Engineer: The binder covers a mostly helical patch, flanked by strand and loop residues, on an EthD domain-containing protein from Alphaproteobacteria.

The target sequence is MFKAIILLKRRDDLPEAQFRDWWLSGHAPLVRQLPGLRKAVFNLLHEAPYDGVSELWFDSQADFEAAYATEAGKAVAADTLAHVSARIRMLAEEHVIVGA

The starting minibinder, our first incumbent, is QPPLRLSLRQLRRLLRYLRRNPDALDGYDPQKDEMERISNAVNAQAREARRRAHQNHHAREVLRLAEEVARLMREGFARAARLAARRQRRGRRR

The predicted pose of the binder on its target:
Amino acid sequence: MFKAIILLKRRDDLPEAQFRDWWLSGHAPLVRQLPGLRKAVFNLLHEAPYDGVSELWFDSQADFEAAYATEAGKAVAADTLAHVSARIRMLAEEHVIVGA
Amino acid sequence: QPPLRLSLRQLRRLLRYLRRNPDALDGYDPQKDEMERISNAVNAQAREARRRAHQNHHAREVLRLAEEVARLMREGFARAARLAARRQRRGRRR
Repeated sequence: MFKAIILLKRRDDLPEAQFRDWWLSGHAPLVRQLPGLRKAVFNLLHEAPYDGVSELWFDSQADFEAAYATEAGKAVAADTLAHVSARIRMLAEEHVIVGA
Repeated sequence: QPPLRLSLRQLRRLLRYLRRNPDALDGYDPQKDEMERISNAVNAQAREARRRAHQNHHAREVLRLAEEVARLMREGFARAARLAARRQRRGRRR
């Protein structure tokens, strides 16, 4: 299983509530359209230098890259960059230490 | 990799380019991180410059240029998102 982690910093001129509304109501529907996406979790951060962390799971890095090459993926990435002051994408190998 | 940081000359050049080319980001490739890194850098430089602007002429110029570049980049990304969404909907309508 492949995981992408995306850090988001809101714009200085965008109140926290408007960032939340855009991210959860405006942006999340676009993320649902990504082909090959197995799971997605949006984490609102408190008392942190970033405002949000998204976690996206795919079967492989190739599937992640293919998803973002589609028009759906371009829409997700461009919509993010239109609404935040920082978008930092990190690729992760997930190792479960304690299972649910 | 060292953080990307644009000089005043680079900011002026980018601003001129974006003003002349509102479609500049239509071909943006999310697989490559160049535009994302530039956007992040411009916004960080604006943020830093805002804290210093009343004390430093260089910081005032960075702030003026970086804020406008950031605004035009956001508009360009918004345009690109709308185009991609329209193309996605057309591909799904059959």

How does it sit?

Analyst: A binder loop and helices 2 and 3 lie against that patch. Every structure and binding effect here is computed, and none is measured.

Engineer: Each step modifies the incumbent, the best design so far. What does Phe77→Gln do in binder helix 3?

Analyst: It is predicted to be severely damaging. Phe77 rests against the target's Ala78, Leu81 and Ala82, and with glutamine the binder has no reliable placement. A polar amide is probably a poor match for those hydrophobic side chains.

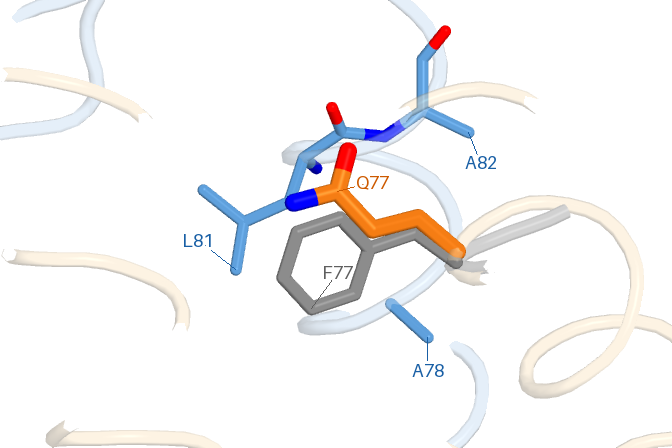
Phe77→Gln overlaid on the earlier pose near target Ala78, Leu81 and Ala82, with the old side chain gray, the new orange and the target blue. These views use one predicted model apiece and draw its polar contacts as dashes; the description keeps to bonds found in a majority of the models.

Engineer: And Tyr28→Thr, in the binder's loop?

Analyst: The design is far less likely to bind, by the model. Tyr28 covers target Ala77, Ala78 and Leu81, while the variant's docking is uncertain. Threonine is presumably too short to replace the ring.

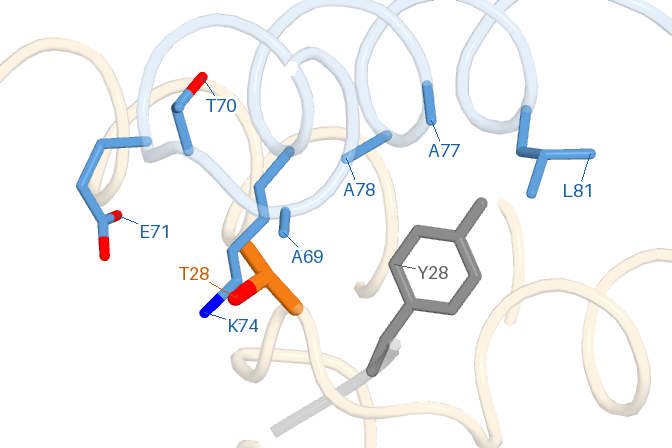
Tyr28→Thr overlaid on the earlier pose, near target Ala77, Ala78 and Leu81.

Engineer: What about Lys32→Asp, Ser39→Tyr and Arg93→Gly together?

Analyst: The modelled interaction gets stronger, making this the incumbent. In helix 2, Ser39 only grazes target Leu81 and Ser85; tyrosine lies against both and hydrogen-bonds to the backbone of Leu81 and Val84. Binder Asn43 gains a bond to target Ser85's backbone, though Arg47 and Phe77 lose some packing. Binder positions 32, in the loop, and 93, in helix 3, make no lasting contact either way. Tyrosine is the plausible contributor, but this step cannot separate the substitutions.

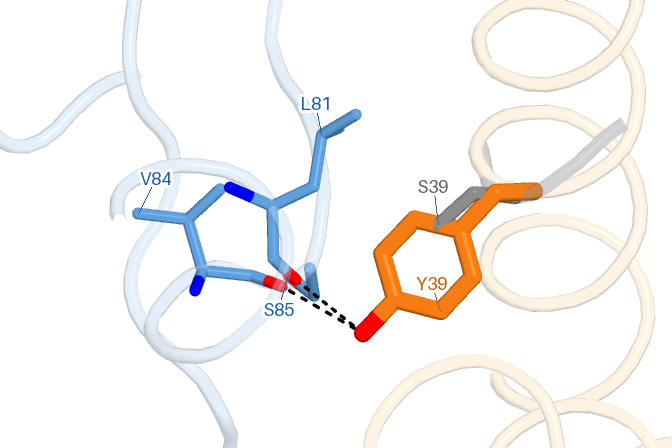
Ser39→Tyr beside target Leu81, Val84 and Ser85.

Engineer: How does Phe77→Val fare?

Analyst: The predicted effect is strongly negative. Valine touches target Ala78 and Leu81 but leaves Ala82. Binder Tyr28, Glu36 and Ala81 also lose contacts, although Gln31 gains some. Hydrophobicity alone seems insufficient without the ring's reach.

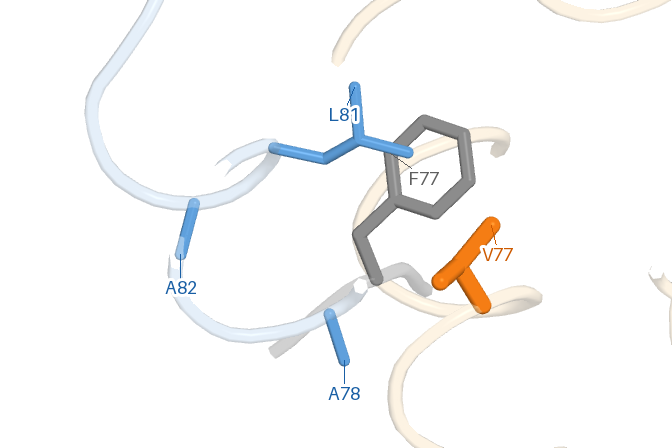
Phe77→Val beside target Ala78, Leu81 and Ala82.

Engineer: Farther along helix 3, what about Gln88→Ala?

Analyst: It is predicted to be harmless, with no real gain, so the incumbent stays. Glutamine hydrogen-bonds to target Gln33 and touches Ala72; alanine keeps Ala72 and meets Glu71. That hydrogen bond appears dispensable.

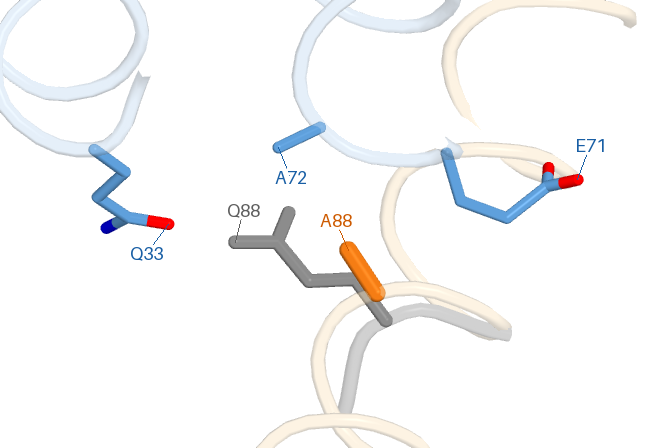
Gln88→Ala near target Gln33, Glu71 and Ala72.

Engineer: And Ala81→Val in the same helix?

Analyst: The modelled interaction gets much weaker. Both side chains touch target Ala78 and Asp79, so the contacts do not explain it. Perhaps a branched side chain crowds the closely spaced helices.

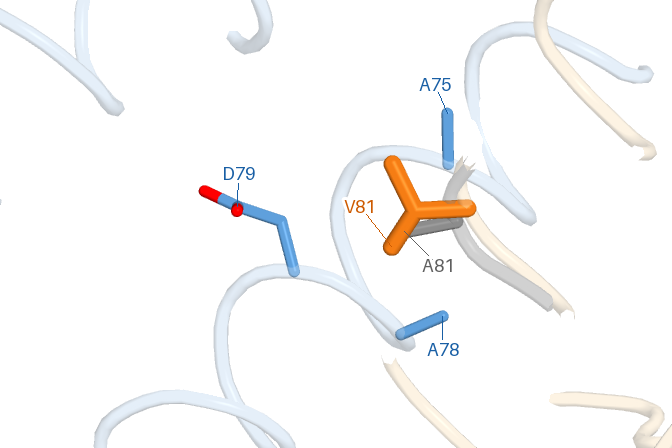
Ala81→Val beside target Ala75, Ala78 and Asp79.

Engineer: Suppose Tyr39→Ser, Arg74→Met and Phe77→Leu come together?

Analyst: That combination is predicted to be very harmful, and no dependable arrangement emerges. It removes Tyr39's backbone-bonding hydroxyl, helix 3's Arg74 beside target Arg11, and the Phe77 ring over target Leu81 and Ala82. Methionine should relieve charge repulsion, but any benefit is hidden, and no single substitution can be blamed from this step.

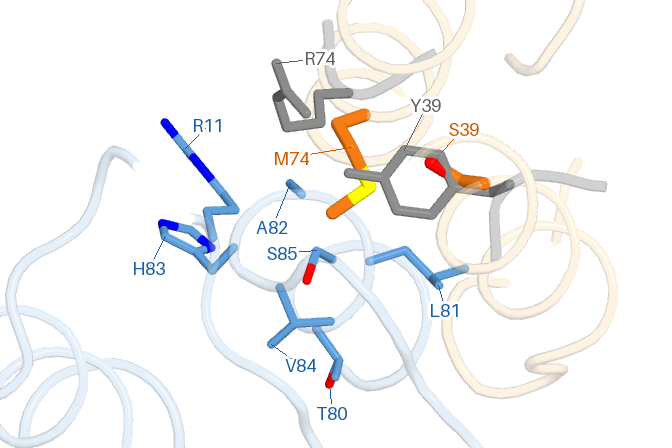
Arg74→Met and Tyr39→Ser overlaid on the earlier pose, near target Arg11, Leu81, Ala82, Val84 and Ser85.

Engineer: What of Glu36→Gln, Ala78→Gln and Arg87→Leu in the binder?

Analyst: Binding becomes far less likely, by the model, which cannot place this variant with confidence. In the incumbent, helix 2's Glu36 touches target Leu81 and forms a salt bridge with target Arg87. In helix 3, binder Ala78 brushes target Ala82 and binder Arg87 meets target Glu71. Losing charge complementarity could matter, as could the added bulk at 78; their effects are entangled.

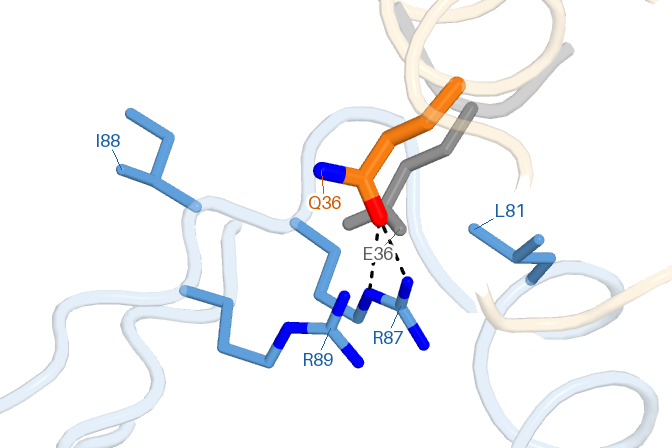
Glu36→Gln near target Leu81, Arg87 and Arg89.

Engineer: What happens with Gln88→Lys?

Analyst: The predicted effect is negative. Lysine keeps the hydrogen bond to target Gln33 and the contact with Ala72, leaving no obvious explanation. Since alanine is tolerated, the added charge or length may be the problem.

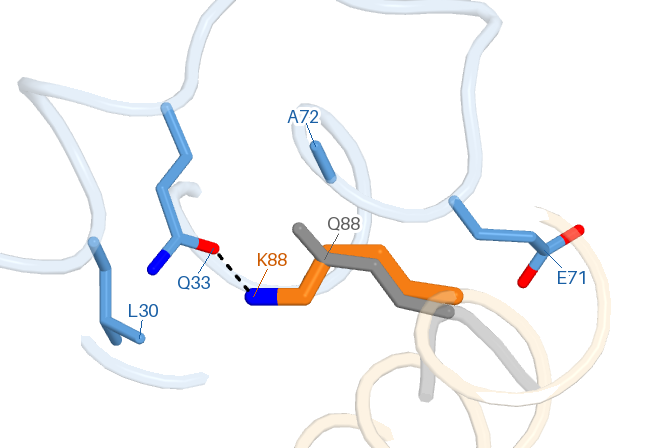
Gln88→Lys near target Leu30, Gln33, Glu71 and Ala72.

Engineer: And Asn40→Ile, in helix 2?

Analyst: It is predicted to be harmful. Isoleucine still touches target Ala86, but cannot make asparagine's hydrogen bond to the backbone of target Arg87. Binder Glu36, Tyr39 and Asn43 lose contacts too. This exposed strand backbone seems to need a polar partner.

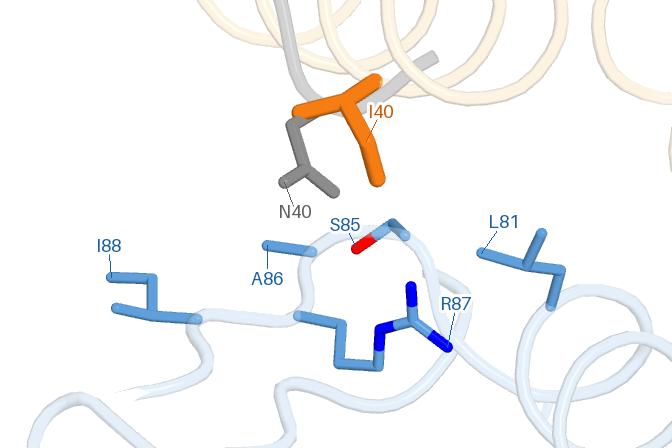
Asn40→Ile beside target Ser85, Ala86 and Arg87.

Engineer: How about Arg47→Lys, later in that helix?

Analyst: The modelled interaction gets weaker. Arginine lies against target Lys9, despite their like charges, and hydrogen-bonds to Ser85. Lysine trades these for a salt bridge with target Asp12. Arginine's broad, hydrogen-bonding tip may be worth more than that new ion pair.

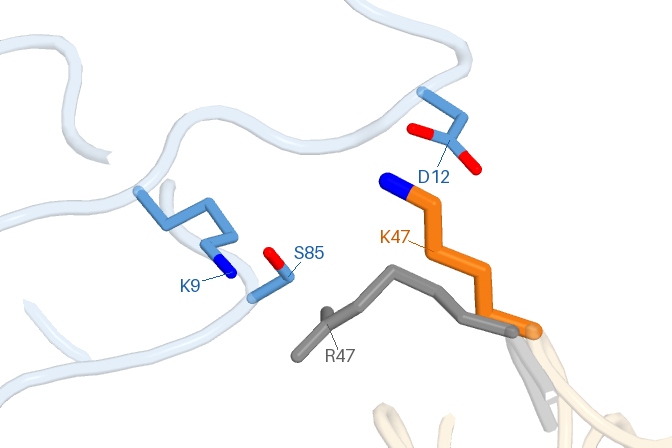
Arg47→Lys near target Lys9, Asp12 and Ser85.

Engineer: What does Ala85→Leu do in helix 3?

Analyst: It is predicted to be advantageous and joins the incumbent. Alanine scarcely reaches target Ala75, whereas leucine settles against both Ala75 and Leu30. It probably buries hydrophobic surface that was left uncovered.

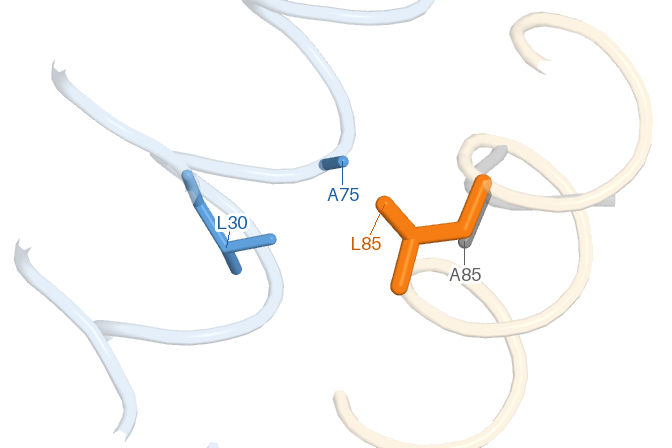
Ala85→Leu beside target Leu30 and Ala75.

Engineer: And Tyr39→His?

Analyst: The predicted effect is sharply negative. Histidine still touches target Leu81 and bonds to Val84's backbone, but loses the Leu81 backbone bond and the Ser85 contact. Binder Asn43's bond to that serine's backbone goes as well. The smaller ring apparently cannot span the site as tyrosine does.

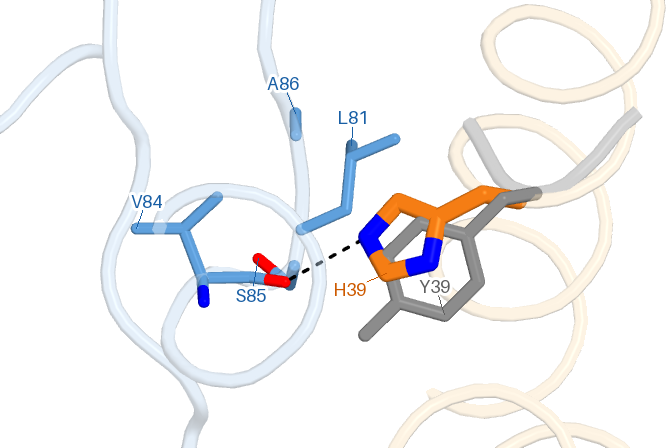
Tyr39→His beside target Leu81, Val84, Ser85 and Ala86.

Engineer: What about Ala84→Ile, in helix 3?

Analyst: This design is more likely to bind, by the model, and becomes the incumbent. Isoleucine keeps alanine's contacts with target Lys74 and Ala75 and extends to Glu71, plausibly covering the nonpolar stems of the charged residues. Binder Glu36 gains a salt bridge with target Arg89, while binder Arg87 and Gln88 give up some packing.

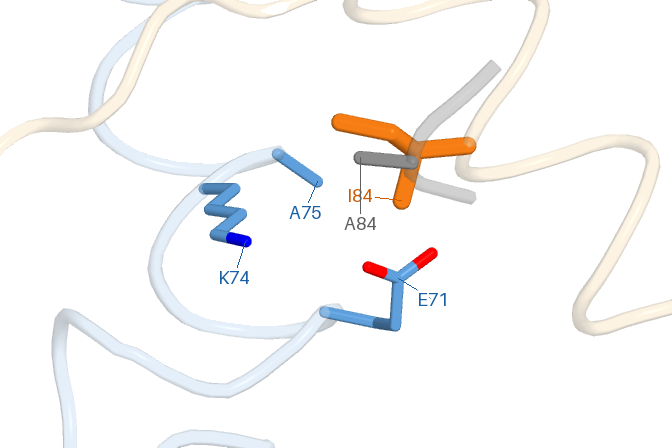
Ala84→Ile beside target Glu71, Lys74 and Ala75.

Engineer: How does Ala81→Ile fare?

Analyst: It is predicted to be highly damaging. Target Ala78 and Asp79 remain its neighbours, but binder Leu85 loses touch with target Leu30. Taken with valine, this suggests that extra bulk here nudges helix 3 out of position.

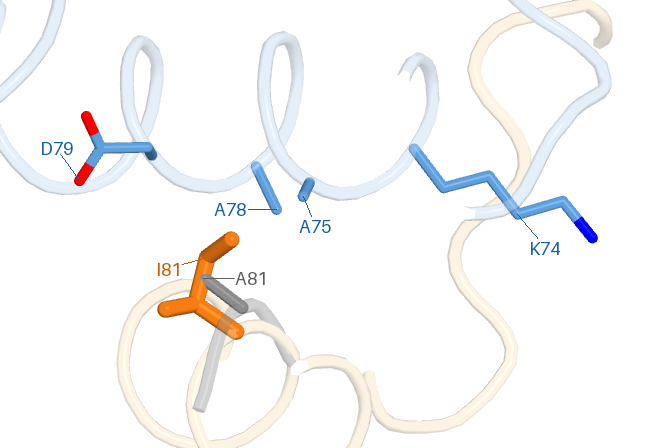
Ala81→Ile near target Lys74, Ala75, Ala78 and Asp79.

Engineer: And Phe77→Leu by itself?

Analyst: The modelled interaction weakens greatly. Leucine keeps target Leu81 and Ala82 but misses Ala78, and binder Glu36 loses its bridge to target Arg89. With glutamine and valine also faring poorly, the broad aromatic face looks important. This substitution may also account for much of the loss in the earlier combination containing it.

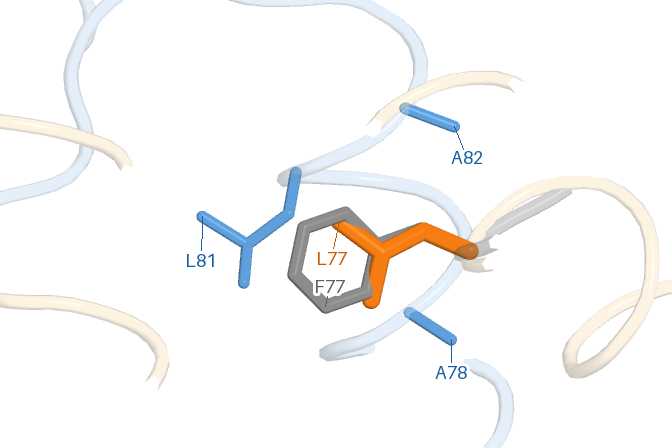
Phe77→Leu beside target Ala78, Leu81 and Ala82.

Engineer: What does Glu36→Met do?

Analyst: It is predicted to be very harmful. Methionine touches target Arg87, but the salt bridges to Arg87 and Arg89 and the Leu81 contact disappear. In the binder's loop, Pro30 loses its contact with target Tyr68 and its backbone bond to Arg89. The negative charge likely anchors this region, consistent with the earlier combination that put neutral glutamine here.

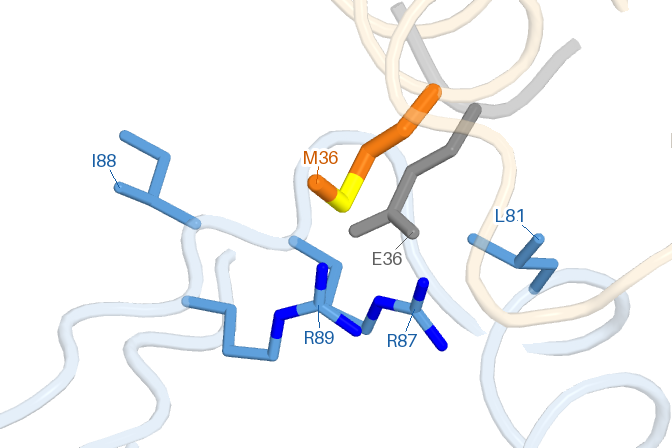
Glu36→Met near target Leu81, Arg87 and Arg89.

Engineer: How about Asn43→Tyr in helix 2?

Analyst: The variant is much less likely to bind, by the model. Tyrosine still touches target Ser85, but its hydrogen bond goes to the backbone of Asp12 instead of Ser85's. Binder Pro30 and Glu36 also lose their bonds to target Arg89. The larger side chain may shift the binder along the strand.

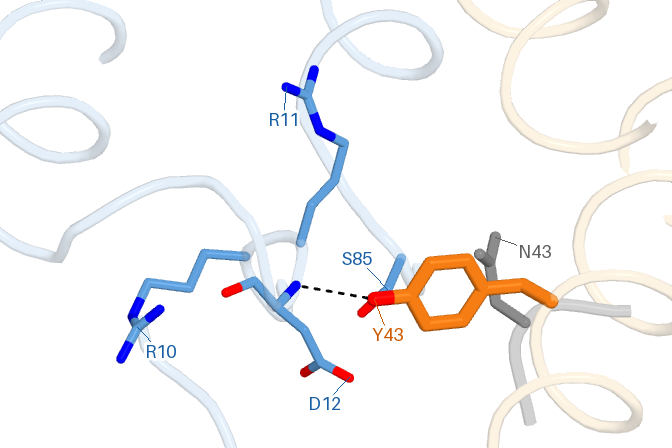
Asn43→Tyr near target Arg11, Asp12 and Ser85.

Engineer: And Tyr39→Arg, Arg74→His and Ala81→Pro together?

Analyst: The predicted effect is heavily negative, with no trustworthy binding geometry. They replace Tyr39's ring against target Leu81 and Ser85, Arg74's long chain along target Arg11 and Ala82, and Ala81's methyl beside target Ala78 and Asp79. Proline could also distort helix 3, but the individual costs remain unknown.

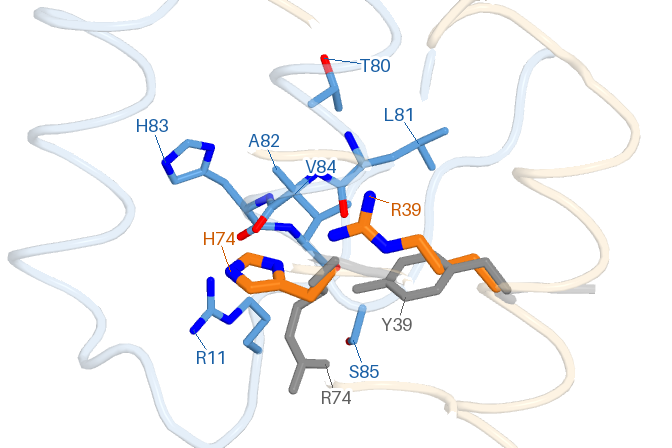
Tyr39→Arg and Arg74→His overlaid on the earlier pose, near target Arg11, Leu81, Ala82, Val84 and Ser85.

Engineer: Which design comes out best overall?

Analyst: The incumbent carrying Lys32→Asp, Ser39→Tyr, Arg93→Gly, Ala85→Leu and Ala84→Ile. It is predicted to be far more likely to bind than the starting design, and its modelled interface is confident.

Its sequence is QPPLRLSLRQLRRLLRYLRRNPDALDGYDPQDDEMERIYNAVNAQAREARRRAHQNHHAREVLRLAEEVARLMREGFARAARLILRRQRRGRGR

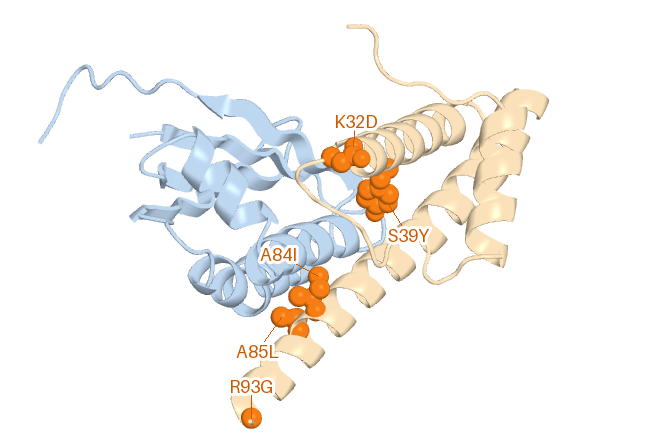
The whole final complex, with the target pale blue, the binder pale orange and side chains that differ from the start as orange spheres.

Engineer: So what does this target want from a binder?

Analyst: The predictions favor aromatic cover for the target's hydrophobic patch of Ala77, Ala78, Leu81 and Ala82, supplied by binder Tyr28 and Phe77. Binder Tyr39 adds a ring against target Leu81 and a hydroxyl within reach of the backbone. Along helix 3, they favor a small alanine at 81, then larger hydrophobic side chains at 84 and 85, where isoleucine and leucine flank target Ala75.

Along the target's strand, they favor polar partners: binder Glu36 for target Arg87 and Arg89, Asn40 and Asn43 for the backbone, and Arg47 for Ser85.

By the same predictions, avoid shrinking the aromatics, enlarging binder positions 43 or 81, removing the charge at 36, or making 40 hydrophobic. Position 88 tolerates alanine, but lysine is disfavored both there and at 47, even though at 47 it adds a salt bridge.